The target is the bacterial phosphocarrier protein HPr.

Target sequence: MIETKIKIINKLGLHARASAKFVSTTSRFQSHIEVIKDSQTVNGKSIMGVMMLAANKGCELTLRIEGPDEVEMEKAVVDLINNCFGEPE

Starting nanobody, numbered sequentially along the chain: QLQLVESGGGLVQAGGSLRLSCTASGSYSRIGWFRQGPGKEREFVAYIKASTGSPYYADSVKGRFTISRDNAKNTLYLQMNSLKSEDTAVYYCAADPAYDEDVDVWGKGTRVTVSS

Computed backbone of the complex, before any changes:
Amino acid sequence: MIETKIKIINKLGLHARASAKFVSTTSRFQSHIEVIKDSQTVNGKSIMGVMMLAANKGCELTLRIEGPDEVEMEKAVVDLINNCFGEPE
Amino acid sequence: QLQLVESGGGLVQAGGSLRLSCTASGSYSRIGWFRQGPGKEREFVAYIKASTGSPYYADSVKGRFTISRDNAKNTLYLQMNSLKSEDTAVYYCAADPAYDEDVDVWGKGTRVTVSS
């Protein structure tokens, strides 16, 4: 099980398009992922769940990842977030 | 299989109120409202956790909208007060399925138009 803290850095945060990109990334892996913001925990493979976090730029998320490919999943998600979900800003 | 049916949309003047309903045909872990205004992306409005009944709101609707649930009817409500033209949108009910289910469920939407 991996537990990683990461900060949202893109201008629009986890808006609809970024949330879709997040879920398309997490869905490529067999491991489970929870995304935690403050006291809210959501399934990181649910676009509805991820959008419900309303995570804006500057907010800190905790990623809890568990499964056979947890290391690979964590790297892919962290890279995606740090690359602003592929957005220019 | 979970199904969601929205109702209550309509035309209302700015400053007015409307109440939306969403009847669910099954179990969920979270249920809530999303909306999509003209030319905008779909955005979160409010949700309730099934386990606690705790409500959560987007900043843009805090203090004006109240989400509630009637467990006996398996029905979710959104009371919208002090409506603004910016609240004009198609409102969707959506539910995050129980952990063992992997499919988000969305209703067809109900239109709310706020006229000035």

Every structure and outcome here is a computed prediction, and nothing about binding has been measured.

## Round 1: Positions 102 and 103

The binder takes two edits, aspartate 102 to alanine and valine 103 to lysine, and the modelled interface improves. Neither original residue has a steady contact. Ala102 now grazes target Asn43, Lys45 and Ser46, Lys103 stays unengaged, and binder Glu41 gains packing against target His15. Neither edit can be credited alone, and both enter the current lead.

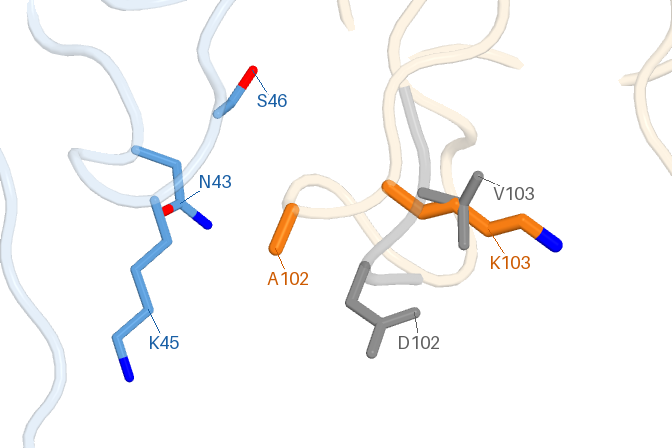
Aspartate 102 to alanine and valine 103 to lysine, with old side chains gray, new ones orange, and target Asn43, Lys45 and Ser46 blue. Throughout, dashed lines are the polar contacts of just the one model drawn; only those that persist from model to model count as bonds in the text.

## Round 2: Positions 30 and 104

Arginine 30 to histidine with aspartate 104 to leucine brings a large predicted loss. In the current lead, Arg30 hydrogen-bonds to the backbone of target Thr41, while Asp104 bonds to target Ser46 and the backbone of Ile47 and Met48. A leucine side chain cannot make such bonds, but the variant cannot be placed reliably, so its contacts are unknown.

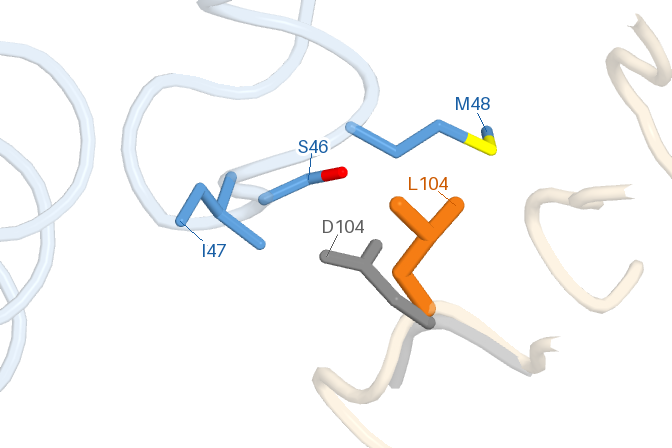
Aspartate 104 to leucine, overlaid on the earlier pose beside target Ser46, Ile47 and Met48.

## Round 3: Position 104

On its own, aspartate 104 to valine underperforms in silico. Valine rests against target Ile47 and Met48 but gives up the aspartate's hydrogen bonds, and new contacts from binder Glu101 and Ala102 do not compensate. These target residues begin a helix, where exposed backbone NH groups probably favor a carboxylate.

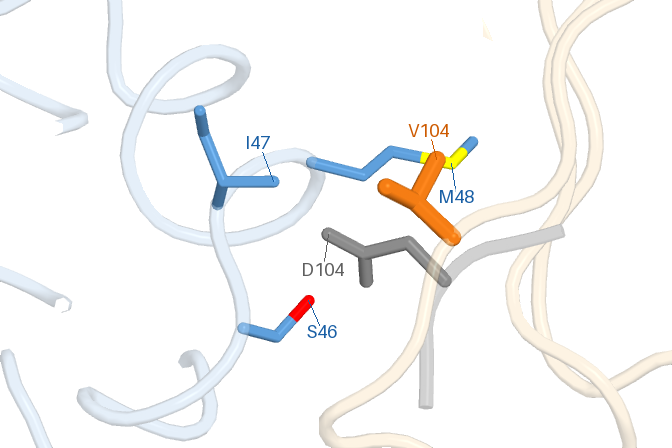
Aspartate 104 to valine, with target Ser46, Ile47 and Met48.

## Round 4: Positions 94 and 102

With alanine 94 to phenylalanine and alanine 102 to tyrosine, the modelled interface deteriorates sharply. Binder Ala94 lies against target Met48, and Ala102 skims the loop around target Lys45. Aromatic rings may crowd either site, though there is no dependable pose to confirm it.

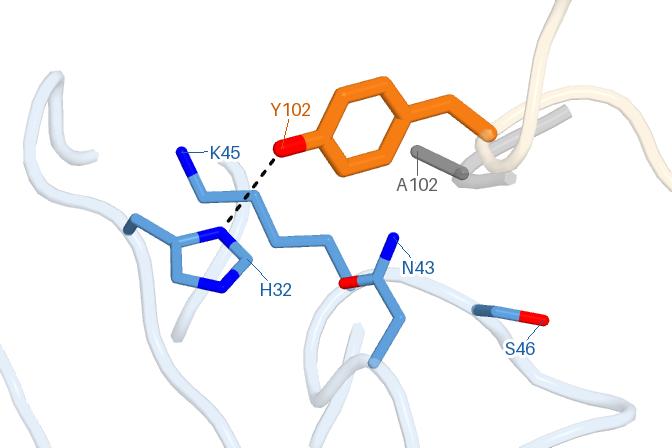
Alanine 102 to tyrosine, with target His32, Asn43, Lys45 and Ser46.

## Round 5: Positions 96 and 104

Aspartate 96 to phenylalanine plus aspartate 104 to arginine is far inferior by the score. Both aspartates touch target Met48 in the current lead, whereas the variant finds no convincing placement. A long cation plausibly suits the start of the helix poorly, but the phenylalanine may also contribute.

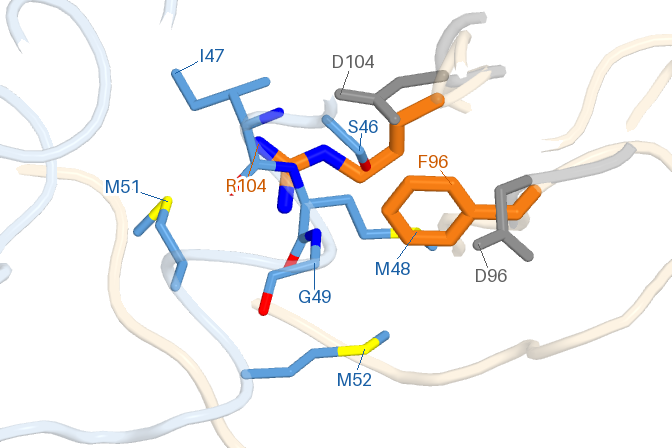
Aspartate 96 to phenylalanine and aspartate 104 to arginine, overlaid on the earlier pose near target Ser46, Ile47 and Met48.

## Round 6: Positions 96, 97 and 103

Aspartate 96 to asparagine, proline 97 to aspartate and lysine 103 to isoleucine together give a large predicted gain, and all pass into the current lead. Where Asp96 leans on target Met48, Asn96 hydrogen-bonds to target Ser46. Positions 97 and 103 have no lasting contact before or after. A neutral amide may be easier to accommodate near binder Asp104 than a second negative charge, although this round does not isolate it.

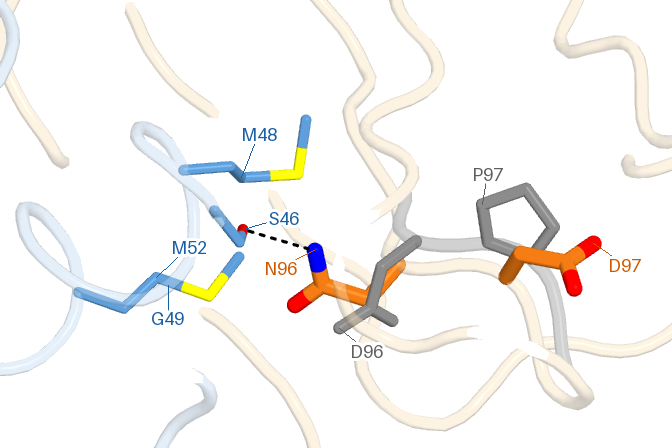
Aspartate 96 to asparagine and proline 97 to aspartate, with target Ser46, Met48, Gly49 and Met52.

## Round 7: Positions 47 and 104

Combining tyrosine 47 to threonine with aspartate 104 to histidine underperforms badly in silico. Binder Thr47 loses the tyrosine's hydrogen bond to target Gln40 and only brushes Met52. His104 touches target Ile47 without any of the aspartate's bonds, and binder Arg30 loses its bond to target Thr41. The cost probably reflects these combined losses.

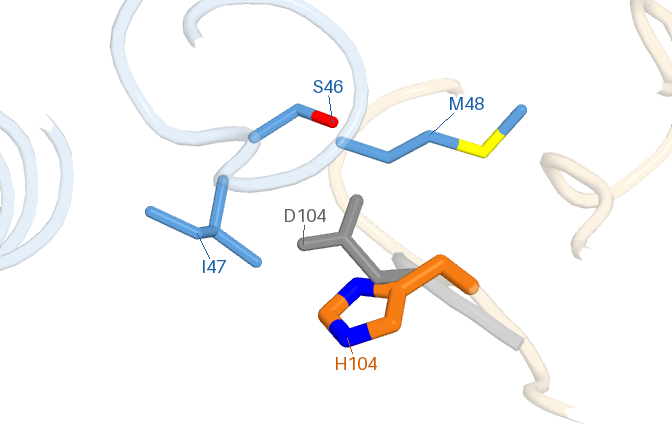
Aspartate 104 to histidine, with target Ser46, Ile47 and Met48.

## Round 8: Position 96

Changing asparagine 96 to serine produces a predicted loss. The hydrogen bond to target Ser46 gives way to faint contact with Ser46 and Met48. Serine is polar too, but seems too short to reach the same partner.

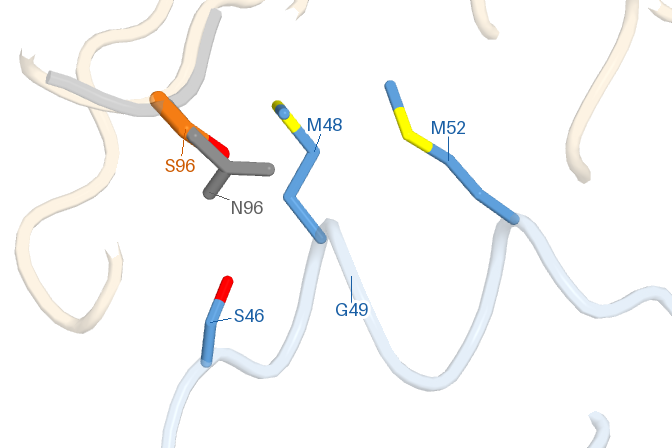
Asparagine 96 to serine, with target Ser46, Met48, Gly49 and Met52.

## Round 9: Positions 30 and 56

After arginine 30 to threonine and tyrosine 56 to leucine, the modelled interface deteriorates. Thr30 sits against target Met48 and Met52 but lacks the arginine's contacts with Thr41 and Val42. Binder Lys49 picks up a bond to the Thr41 backbone, evidently without making up the difference. Leu56 keeps the packing against target Gln40.

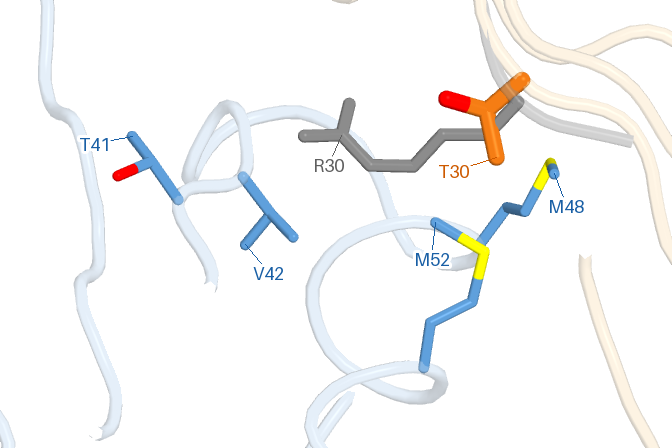
Arginine 30 to threonine, with target Thr41, Val42, Met48 and Met52.

## Round 10: Position 30

Arginine 30 to valine is inferior by the score. Like threonine, valine meets target Met48 and Met52 but misses the strand carrying Thr41 and Val42. This single edit suggests that arginine's reach and hydrogen-bond donors matter more than added methionine contact.

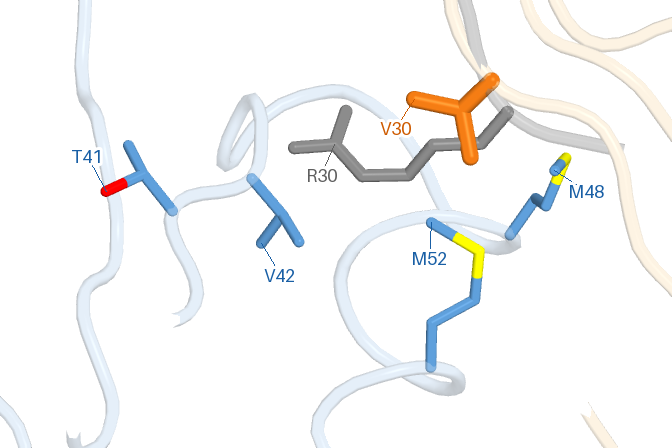
Arginine 30 to valine, with target Thr41, Val42, Met48 and Met52.

## Round 11: Positions 99, 101 and 103

Tyrosine 99 to glycine, glutamate 101 to aspartate and isoleucine 103 to lysine leave the design about level in silico, and the current lead stands. Asp101 settles against target Asn43, which the glutamate only grazes. Positions 99 and 103 remain without steady target contact, which may explain their tolerance.

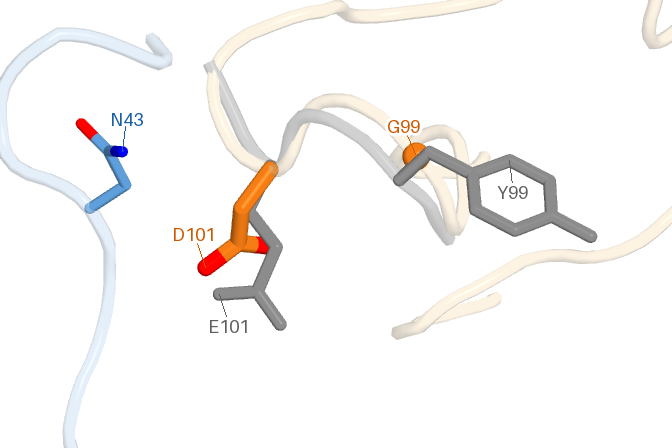
Glutamate 101 to aspartate and tyrosine 99 to glycine, with target Asn43.

## Round 12: Position 56

Tyrosine 56 to arginine is roughly equivalent by the score and is not kept. Both side chains lie against target Gln40, so this contact appears not to require a ring.

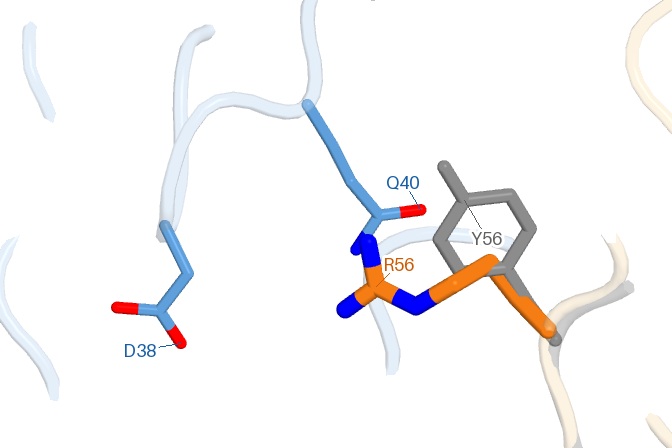
Tyrosine 56 to arginine, with target Asp38 and Gln40.

## Round 13: Position 97

Aspartate 97 to proline, which restores the starting residue, outperforms in silico and joins the current lead. Neither residue steadily touches the target, so contacts do not explain the result; proline may stiffen the binder's loop. The gain in round 6 therefore probably comes from its other edits.

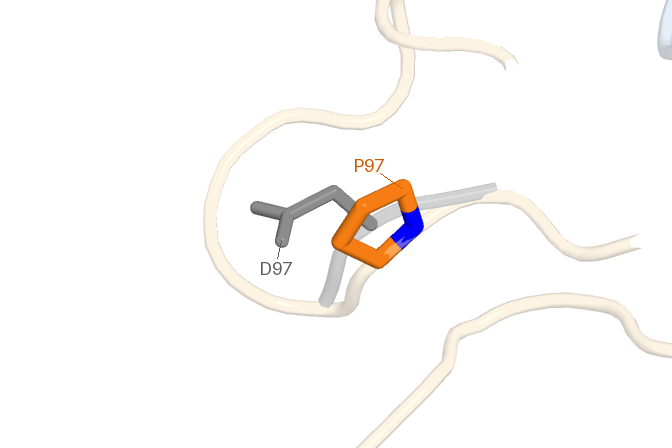
Aspartate 97 to proline, with no target residue close enough to draw.

## Round 14: Positions 47 and 96

Tyrosine 47 to tryptophan with asparagine 96 to leucine gives a large predicted loss. Binder Trp47 trades the hydrogen bond to target Gln40 for one to the Met52 backbone. Leu96 touches target Met48 but cannot bond to Ser46. Either lost bond could matter, as could the added bulk.

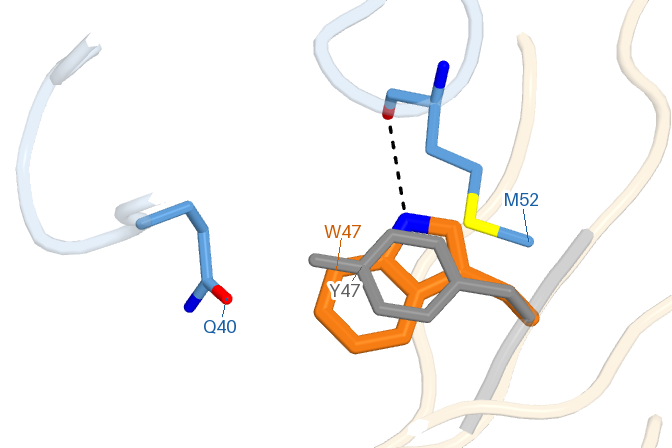
Tyrosine 47 to tryptophan, with target Gln40 and Met52.

## Round 15: Positions 101 and 104

The edits are glutamate 101 to glutamine and aspartate 104 to asparagine, and the modelled interface deteriorates greatly. Position 101 stays marginal. Asn104 keeps bonds to target Ser46 and the Met48 backbone but loses the one to the Ile47 backbone. Although the edits are not separated, this fits a preference for a charged group with two accepting oxygens.

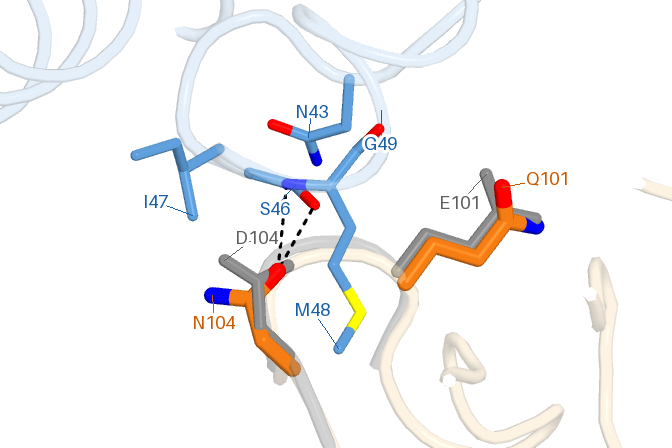
Aspartate 104 to asparagine and glutamate 101 to glutamine, with target Asn43, Ser46, Ile47 and Met48.

## Round 16: Positions 47 and 56

Tyrosine 47 to asparagine paired with tyrosine 56 to phenylalanine underperforms in silico. Binder Asn47 still touches target Met52 but no longer bonds to Gln40, perhaps for lack of reach. Phe56 adds contact with target Ala54, and binder Arg30 bonds to Gln40 while leaving target Val42, yet these shifts do not offset the loss.

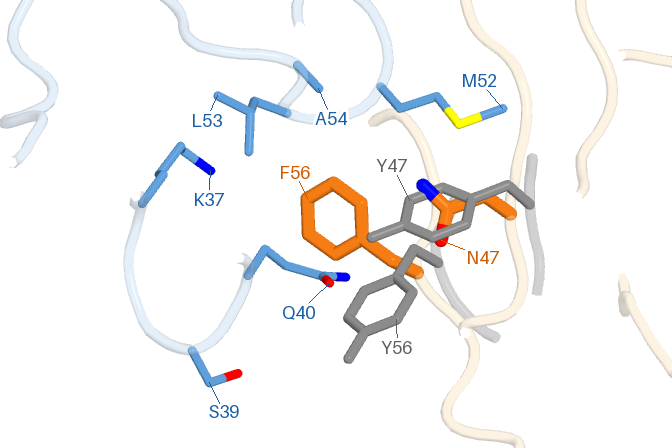
Tyrosine 47 to asparagine and tyrosine 56 to phenylalanine, with target Gln40, Met52 and Ala54.

## What the predictions favor

The best design is that of round 13, far superior to the start by the score and with a confidently modelled interface. It differs from the start in carrying Asn96, Ala102 and Ile103.

Final sequence: QLQLVESGGGLVQAGGSLRLSCTASGSYSRIGWFRQGPGKEREFVAYIKASTGSPYYADSVKGRFTISRDNAKNTLYLQMNSLKSEDTAVYYCAANPAYDEAIDVWGKGTRVTVSS

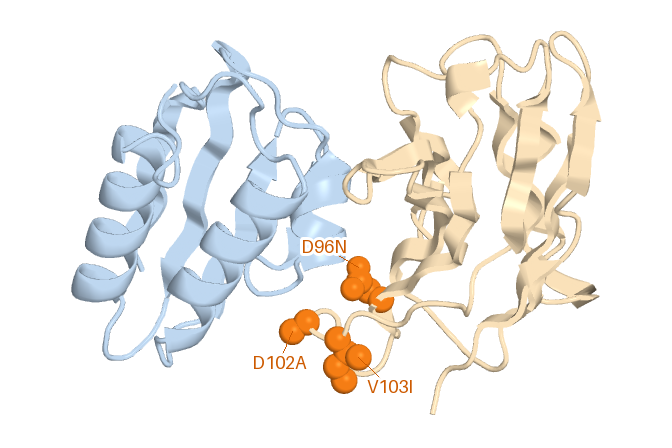
The final complex, with the target pale blue, the binder pale orange and side chains that differ from the start as orange spheres.

The predictions favor a hydrophobic surface around target Met48 and Met52, supplied by binder Phe34, Phe44, Tyr47, Ala94 and Trp106, while binder Glu41 hydrogen-bonds to target His15 and the backbone of Ala16 and Arg17. Of these binder positions, only 47 and 94 are varied, and never alone.

The clearest preferences are polar: aspartate at 104 for target Ser46 and the start of the adjoining helix, and asparagine at 96 for the same serine. The models also favor proline at 97 and a long arginine at 30, which in the final complex lies against target Val42 and Met52 without the Thr41 bond. Combined edits suggest keeping tyrosine at 47 and small residues at 94 and 102, whereas 56, 99, 101 and 103 look more tolerant. The changes to avoid are replacing the carboxylate at 104, shortening 30 or 96, and trading hydrogen bonds for hydrophobic bulk.